Q: The target is the WYL domain-containing protein from Desmospora, and the binder is a nanobody. Every gain, loss and neutral result discussed here is a computed estimate, not a measurement.
Target sequence: MIDETLRQAIRQEVPVQMIYLDQKGCITQRWVRVQSISRADILVYCLHKRAYRRFKRERVLAAALEDWSFSRCGMTGSTGMIGVD
Starting nanobody sequence: QVQLQESGGGLVQAGGSLRLSCAAAGRTSSINMMGWFRQAPGKEREFVGTMLLSNGRTYYADSVKGRFIISRDNAKNTVYLQMNSLKPEDTAVYYCAAYRIHINLGRIEEYWGQGTQVTVSS

Computed backbone of the complex, before any changes:
């Protein structure tokens, strides 16, 4: 389900929370805007770093997006999709 | 809430093999990853390899690829590190690590074992 969450983030133009396994074996968490998905990599804009990065798809451990619904009379939110693969 | 116990360490000659085990106890049903790190004297702890428990996919440091193999039992409570073609530079304390990932809460829980010594003599 990770791939579907990433594709949905592209379609909806919203950030996604990504859990990633780096080459040092550290598990990292970051908010990104997904720009494109290739066979081996994803191109993202890292919101905290304000930079474009390429990440290996096989090392993305989980992704979740928040589906926000807002009205002027009130605020409603919904739970994002979670994929762990 | 999760306790990790390593076993199987010891002294082995270069070129030999050794199999480490890491048994997880406690609330283990939602652990996402289990894997291995090592620390040689005077060096920083370094990644050896890990397994994503949902699908069994493994990841290895370049220094051990092709020589070390991570496996698990059917209950997913125990992971193994089969170490083949051992070299003196593999001498280290080997630590088991387990991770529970709570993406909706933005939290990663880490659990570590106490370590088991592996010594590879020339």
Counting residues straight along each chain, the first design carries two substitutions in the nanobody's CDR3: Ile101 to Phe and Glu110 to Gln. How does it compare with the starting design, which is the first baseline?

A: It is predicted to bind much more tightly, and it becomes the new baseline. In the starting design, Ile101 rests against the target's Ile19. Phe101 still does, and also reaches the target's Ile27 and Leu61. Residue 110 has no steady target contact before or after. Nearby, the binder's Leu52 gains contact with Leu61, and the backbone of Ile103 exchanges a hydrogen bond to the target's Gln17 for one to Gln29. A likely reason is that a larger, aromatic side chain covers more of this nonpolar surface, but the two substitutions arrive together, so the gain can't be assigned to Phe101 alone.

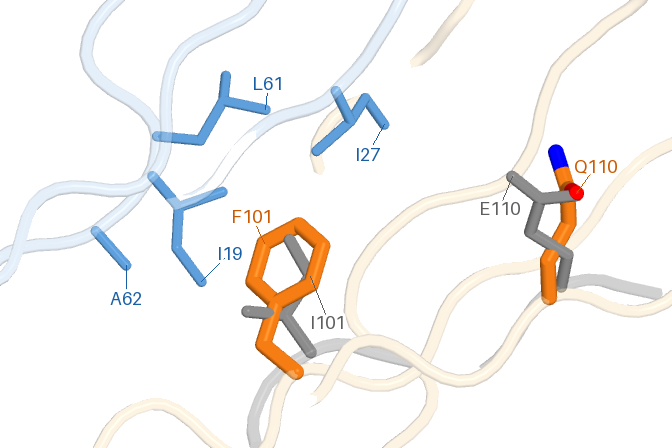
Ile101 to Phe and Glu110 to Gln, with the old side chains in gray, the new ones in orange and the target's Ile19, Ile27, Leu61 and Ala62 in blue. Dashes in these pictures mark polar contacts in a single prediction; a bond that most other predictions lack is treated as absent in the text.

Q: On that baseline, Ile103 in CDR3 changes to Phe. What is the result?

A: This design ranks lower, so the baseline stays. Ile103 sits against the target's Gln17, Ile19, Ala62, Ala63 and Ala64, and Phe103 touches the same residues. Its backbone hydrogen bond moves from Gln29 back to Gln17, while the binder's Arg107 forms a backbone hydrogen bond to Gln29. The whole pose also shifts, and the binder's Tyr59 loses its contact with the target's Glu58 as Arg57 gains one. Phenylalanine is nonpolar like isoleucine, so polarity is not the problem, and the contacts give no clear reason for the predicted loss.

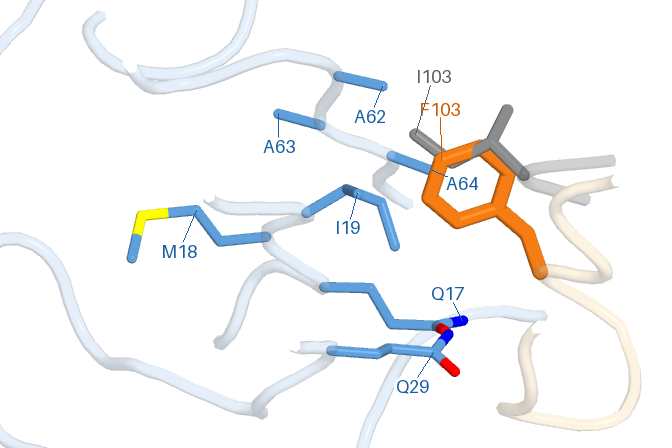
Ile103 to Phe beside the target's Gln17, Met18, Ile19, Gln29 and Ala62 to Ala64.

Q: Now Phe101, one of the residues carried forward, changes to Glu. How does that design fare?

A: It is predicted to be severely damaging, and the baseline is kept. Phe101 lies against the target's Ile19, Ile27 and Leu61, all nonpolar. With Glu101 the model no longer places the binder with any confidence, so there are no new contacts to read. The probable cause is charge: a carboxylate gives up favorable contact with water when it is pressed against greasy side chains, and nothing here is seen to repay that.

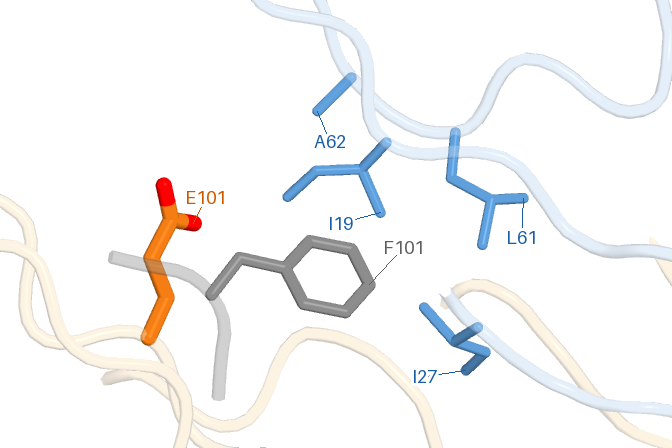
Phe101 to Glu, laid onto the earlier design's pose, near the target's Ile19, Ile27, Leu61 and Ala62.

Q: Tyr99, also in CDR3, changes to Arg. Does the baseline hold?

A: It does, because the Arg99 design is expected to be a weaker binder. Tyr99 rests on the target's Ile27. Arg99 keeps that contact, and its side chain adds a hydrogen bond to the backbone of the target's Gly25. Elsewhere, the binder's Leu52 loses its contact with Leu61. The added hydrogen bond evidently doesn't make up the difference in the prediction, perhaps because a charged side chain is a poorer partner for Ile27 than an aromatic ring.

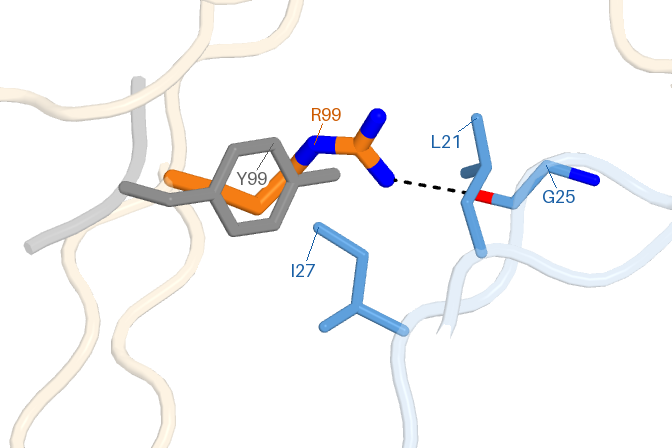
Tyr99 to Arg near the target's Leu21, Gly25 and Ile27.

Q: In CDR1, Met33 changes to Val. What follows?

A: This design ranks higher and becomes the new baseline. Met33 touches the target's Ile27 and Leu61, whereas the shorter Val33 touches only Ile27. Around it, however, the binder's Thr50 now meets the target's Leu21, and Phe101 reaches Ala62. One reading is that a smaller nonpolar side chain lets its neighbors settle closer to the target, so that their contacts outweigh the one given up.

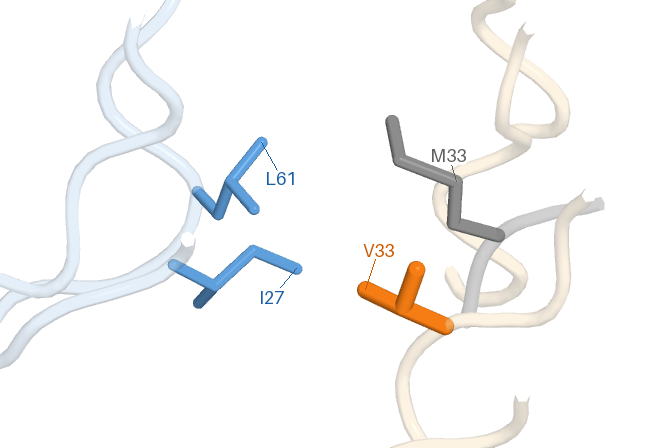
Met33 to Val near the target's Ile27 and Leu61.

Q: With Val33 in place, Ile103 to Phe is tried again. What happens this time?

A: The substitution is predicted to be tolerated, with no real change in rank, and the baseline stays as it is. Phe103 again covers Gln17, Ile19, Ala62, Ala63 and Ala64 on the target, and again its backbone hydrogen bond goes to Gln17 rather than Gln29. The binder's Ile108 picks up a contact with Gln29. This patch seems able to take either nonpolar side chain. The earlier loss came with a shifted pose and with Met33 present, but the contacts don't establish why the two results differ.

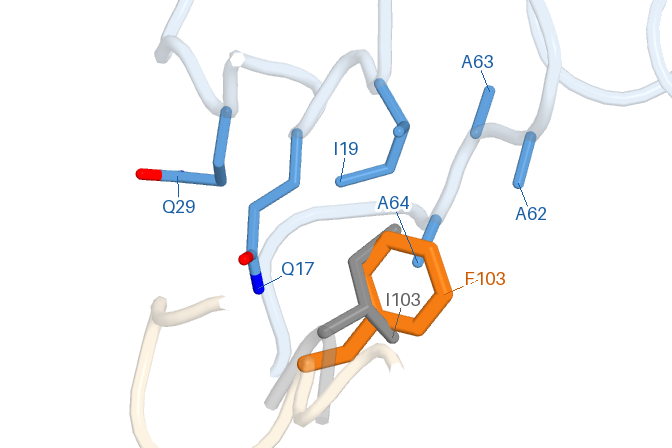
Ile103 to Phe, in the design with Val33, near the target's Gln17, Ile19, Gln29 and Ala62 to Ala64.

Q: Arg107, further along CDR3, changes to Ile. Is there an effect?

A: None to speak of: the design is predicted to bind about as well as the baseline, which is retained. Arg107 only grazes the target's Gln29, and Ile107 does the same. Swapping a charged side chain for a nonpolar one probably matters little here because the position has so little to do with the target.

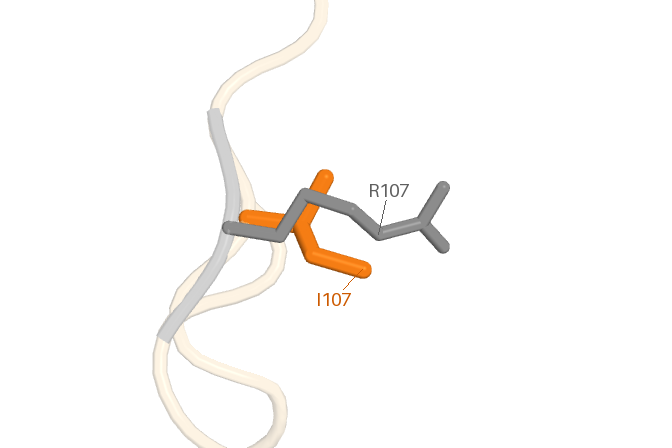
Arg107 to Ile, where no target residue is close enough to be drawn.

Q: Tyr99 now changes to Trp. How does that compare?

A: It is predicted to be neutral, and the baseline doesn't change. Both side chains rest on the target's Ile27, though the binder's Thr50 loses its contact with Leu21 in the Trp99 design. Set beside the weaker Arg99 design, this suggests that an aromatic ring suits Ile27 and that either of these two will serve.

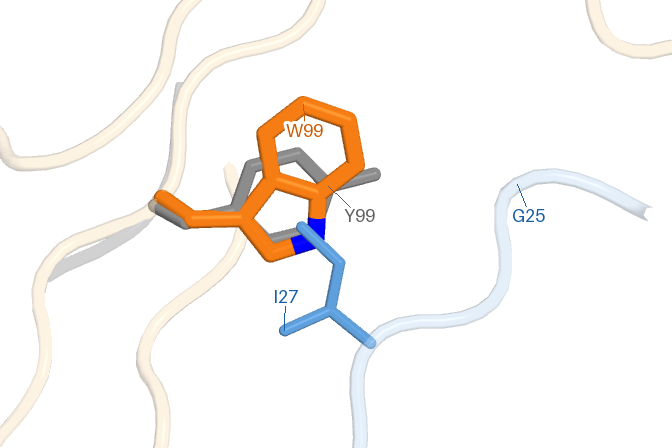
Tyr99 to Trp near the target's Gly25 and Ile27.

Q: The next design makes four substitutions at once: Leu52 to Glu in CDR2, with Tyr99 to Arg, Ile103 to Arg and Ile108 to Ser in CDR3. Where does it rank?

A: It ranks far lower, and the baseline stands. Before the change, Leu52 touches the target's Leu61, Tyr99 touches Ile27, Ile108 touches Ile27 and Thr28, and Ile103 covers the stretch from Gln17 and Ile19 to the alanines at 62 to 64. Afterwards there is no dependable placement, and so no contacts to compare. Three charged side chains and one small polar one replace nonpolar or aromatic groups, which plausibly strips the interface of its greasy character. How the damage divides among the four is unknown.

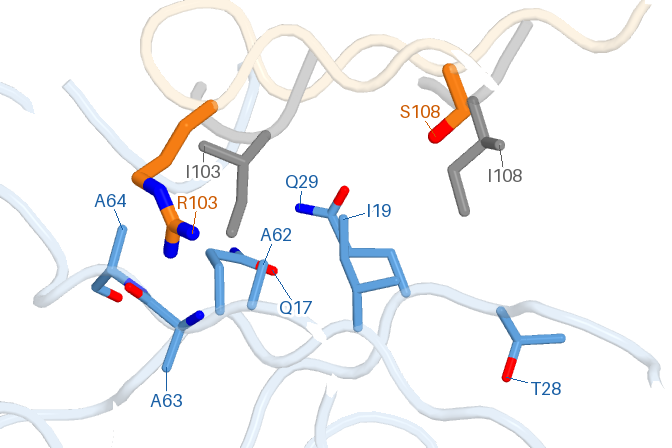
Ile103 to Arg and Ile108 to Ser, laid onto the earlier design's pose, near the target's Gln17, Ile19, Thr28, Gln29 and Ala62 to Ala64.

Q: Another four-part design has Thr50 to Val in CDR2 and Tyr99 to Trp, His102 to Arg and Ile103 to Phe in CDR3. What is its outcome?

A: The combination is predicted to be advantageous and is carried forward as the new baseline. Val50 keeps Thr50's contact with the target's Leu21, and Trp99 keeps Tyr99's contact with Ile27. His102 only skims Gln29, and Arg102 has no steady contact. Phe103 holds Gln17, Ile19, Ala62 and Ala64 but not Ala63, with its backbone hydrogen bond now to Gln17. Phe101 loses Ile27. Trp99 and Phe103 were each neutral alone on the previous baseline, so the gain may come from Val50, Arg102 or the combination. Valine's lack of a hydroxyl could suit Leu21, but no design isolates it.

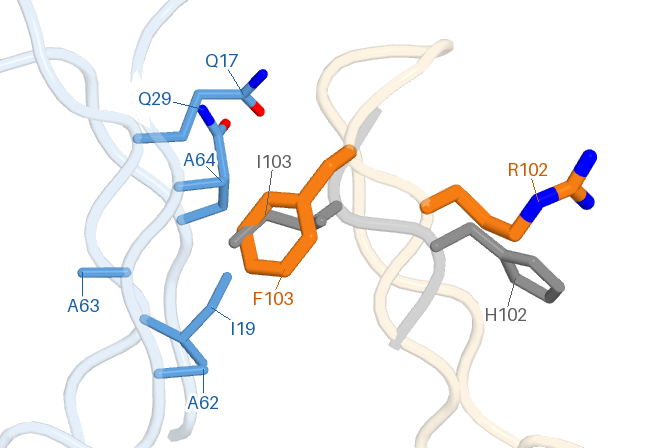
Ile103 to Phe and His102 to Arg near the target's Gln17, Ile19, Gln29 and Ala62 to Ala64.

Q: Tyr59 in CDR2 changes to Phe, which removes only a hydroxyl. What does that do?

A: Very little: the design ranks level with the baseline, which is kept. Tyr59 touches the target's Leu21, Arg59 and Leu61, and its side chain hydrogen-bonds to the backbone of the target's Glu58. Phe59 keeps the three contacts and loses the hydrogen bond. The binder's Arg57 gains a side-chain hydrogen bond to that same backbone, which may compensate, while Leu52 loses Leu61. The ring appears to matter more than the hydroxyl.

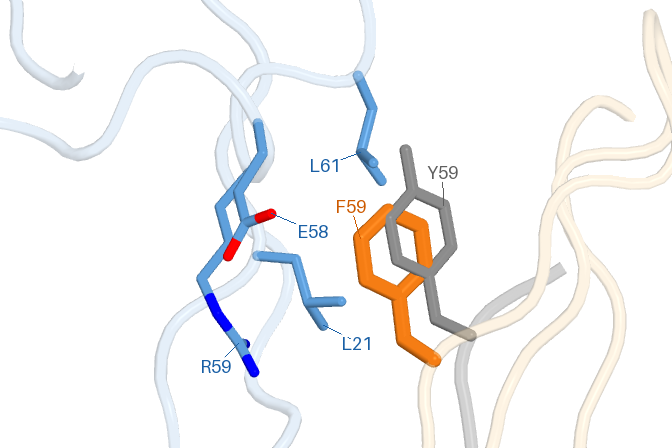
Tyr59 to Phe near the target's Leu21, Glu58, Arg59 and Leu61.

Q: Two substitutions come next, Val33 to Ile in CDR1 and Arg107 to His in CDR3. Do they help or hurt?

A: They hurt: this design is expected to be a weaker binder, and the baseline remains. Ile33 still touches the target's Ile27, and His107 gains a backbone hydrogen bond to Gln29, but Phe101 loses Leu61. The bulkier Ile33 may crowd its neighbors, which would agree with the gain seen when Met33 became Val. Because the pair was changed together, that remains a guess.

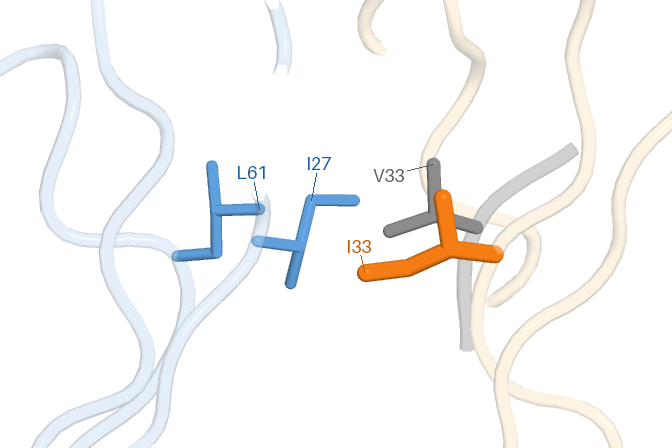
Val33 to Ile near the target's Ile27 and Leu61.

Q: Arg107 changes to Lys, on its own. Any difference?

A: The prediction shows essentially none, and the baseline is unchanged. Neither side chain has a steady contact with the target, and both carry a positive charge, so a flat result is unsurprising.

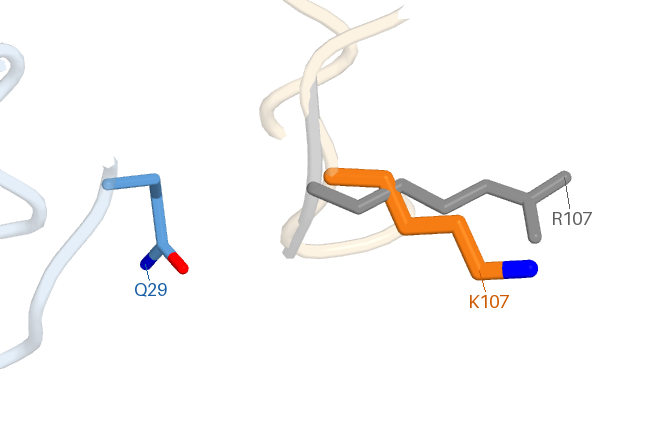
Arg107 to Lys near the target's Gln29.

Q: Leu52 changes to Ile in CDR2 and Phe103 to Ile in CDR3. How does the pair perform?

A: It is predicted to bind more weakly, so the baseline is kept. Ile52 still touches the target's Leu61. Ile103 keeps Gln17 and Ile19 and adds Gln29, but loses Ala62 and Ala64, and its backbone hydrogen bond moves from Gln17 to Gln29. Phe101 regains Ile27, while Val50 loses Leu21. Less coverage of the alanines may contribute, though neither substitution can be blamed separately.

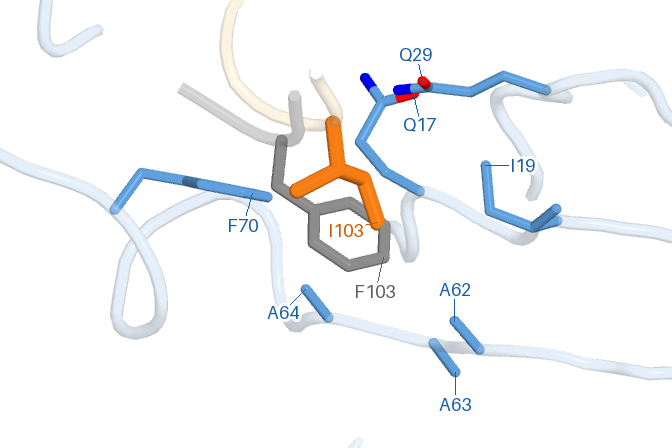
Phe103 to Ile near the target's Gln17, Ile19, Gln29, Ala62 to Ala64 and Phe70.

Q: Trp99 changes to Arg and Ile108 to Ser, both in CDR3. What is predicted?

A: A very large loss, and the baseline stays. Trp99 rests on the target's Ile27, and Ile108 touches Ile19, Ile27, Thr28 and Gln29. With Arg99 and Ser108 the model gives no reliable placement. Both changes put polarity where nonpolar surface had been, which likely undermines the area around Ile27. Arg99 alone was less harmful on an earlier baseline, but the share due to Ser108 is not isolated.

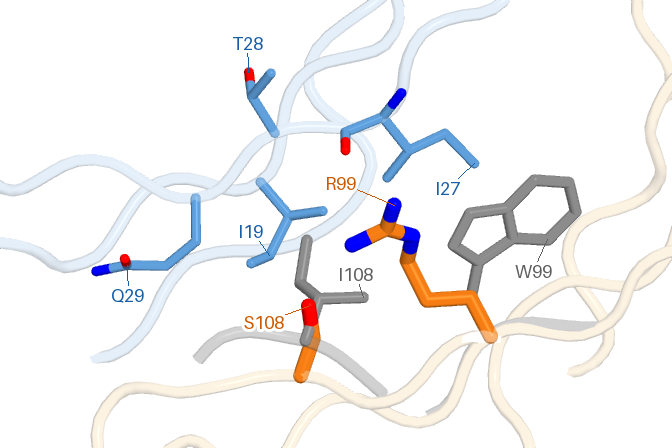
Trp99 to Arg and Ile108 to Ser, laid onto the earlier design's pose, near the target's Ile19, Ile27, Thr28 and Gln29.

Q: One more design has Arg57 to Ala and Tyr59 to Ser in CDR2, plus Phe103 to Ile and Gly106 to Thr in CDR3. Where does it land?

A: Far below the baseline, which is not replaced. Arg57 forms a salt bridge with the target's Glu58, and Ala57 has no steady contact. Tyr59 loses its firm hold on Leu21, Arg59 and Leu61 along with its hydrogen bond, leaving Ser59 with only glancing touches. Ile103 gives up Ala62 and the backbone hydrogen bond to Gln17. Residue 106 is marginal either way. The pose shifts, and new backbone hydrogen bonds from the binder's Asn104 and Leu105 don't rescue the prediction. Losing charge pairing and aromatic surface together is a reasonable explanation, with no single culprit identified.

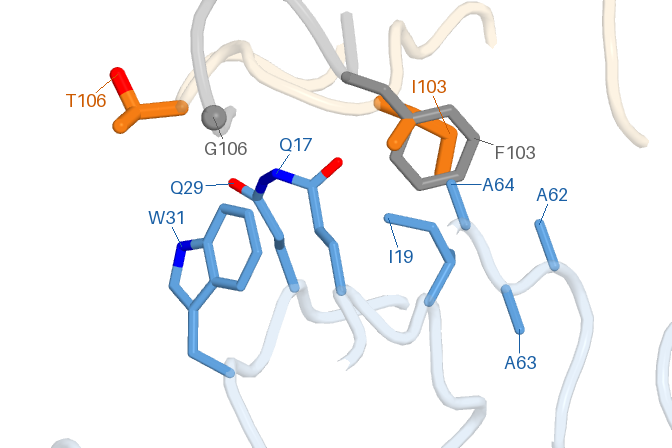
Phe103 to Ile and Gly106 to Thr near the target's Gln17, Ile19, Gln29, Trp31 and Ala62 to Ala64.

Q: Which design is the overall best, and what does this target want from a binder?

A: The best is the design with Val33, Val50, Trp99, Phe101, Arg102, Phe103 and Gln110, predicted to bind far more tightly than the starting nanobody.
Final nanobody sequence: QVQLQESGGGLVQAGGSLRLSCAAAGRTSSINVMGWFRQAPGKEREFVGVMLLSNGRTYYADSVKGRFIISRDNAKNTVYLQMNSLKPEDTAVYYCAAWRFRFNLGRIEQYWGQGTQVTVSS

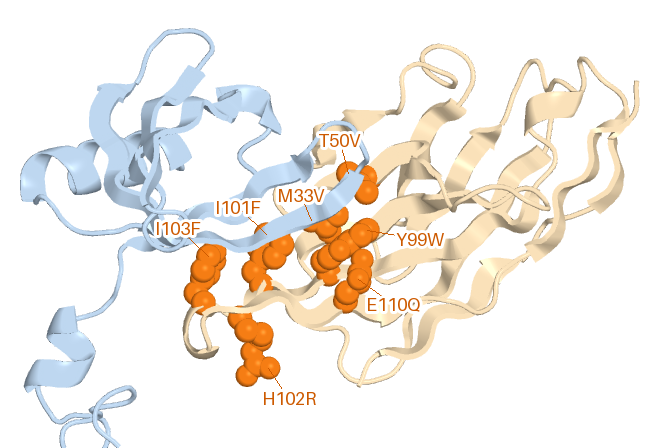
The whole final complex, with the target in pale blue, the binder in pale orange and the side chains that differ from the start as orange spheres.

The predictions favor a broad nonpolar face with polar contacts at its edge. At the center, position 101 favors Phe against the target's Ile19, Leu61 and Ala62, and Glu there is severely damaging. Position 99 favors an aromatic ring on Ile27, either Tyr or Trp, over Arg. Position 103 favors a nonpolar side chain, with the choice between Ile and Phe depending on the surroundings. Position 33 seems to favor the compact Val. Nonpolar residues at 50, 52 and 108 fit their contacts, though the evidence there comes only from combined changes. At the edge, Tyr59 can lose its hydroxyl but probably not its ring, and Arg57 is worth keeping for its salt bridge with Glu58, although its loss was never tested alone. Position 107 is permissive. Above all, the predictions advise against placing charged or small polar side chains where the binder meets Ile19, Ile27 and Leu61.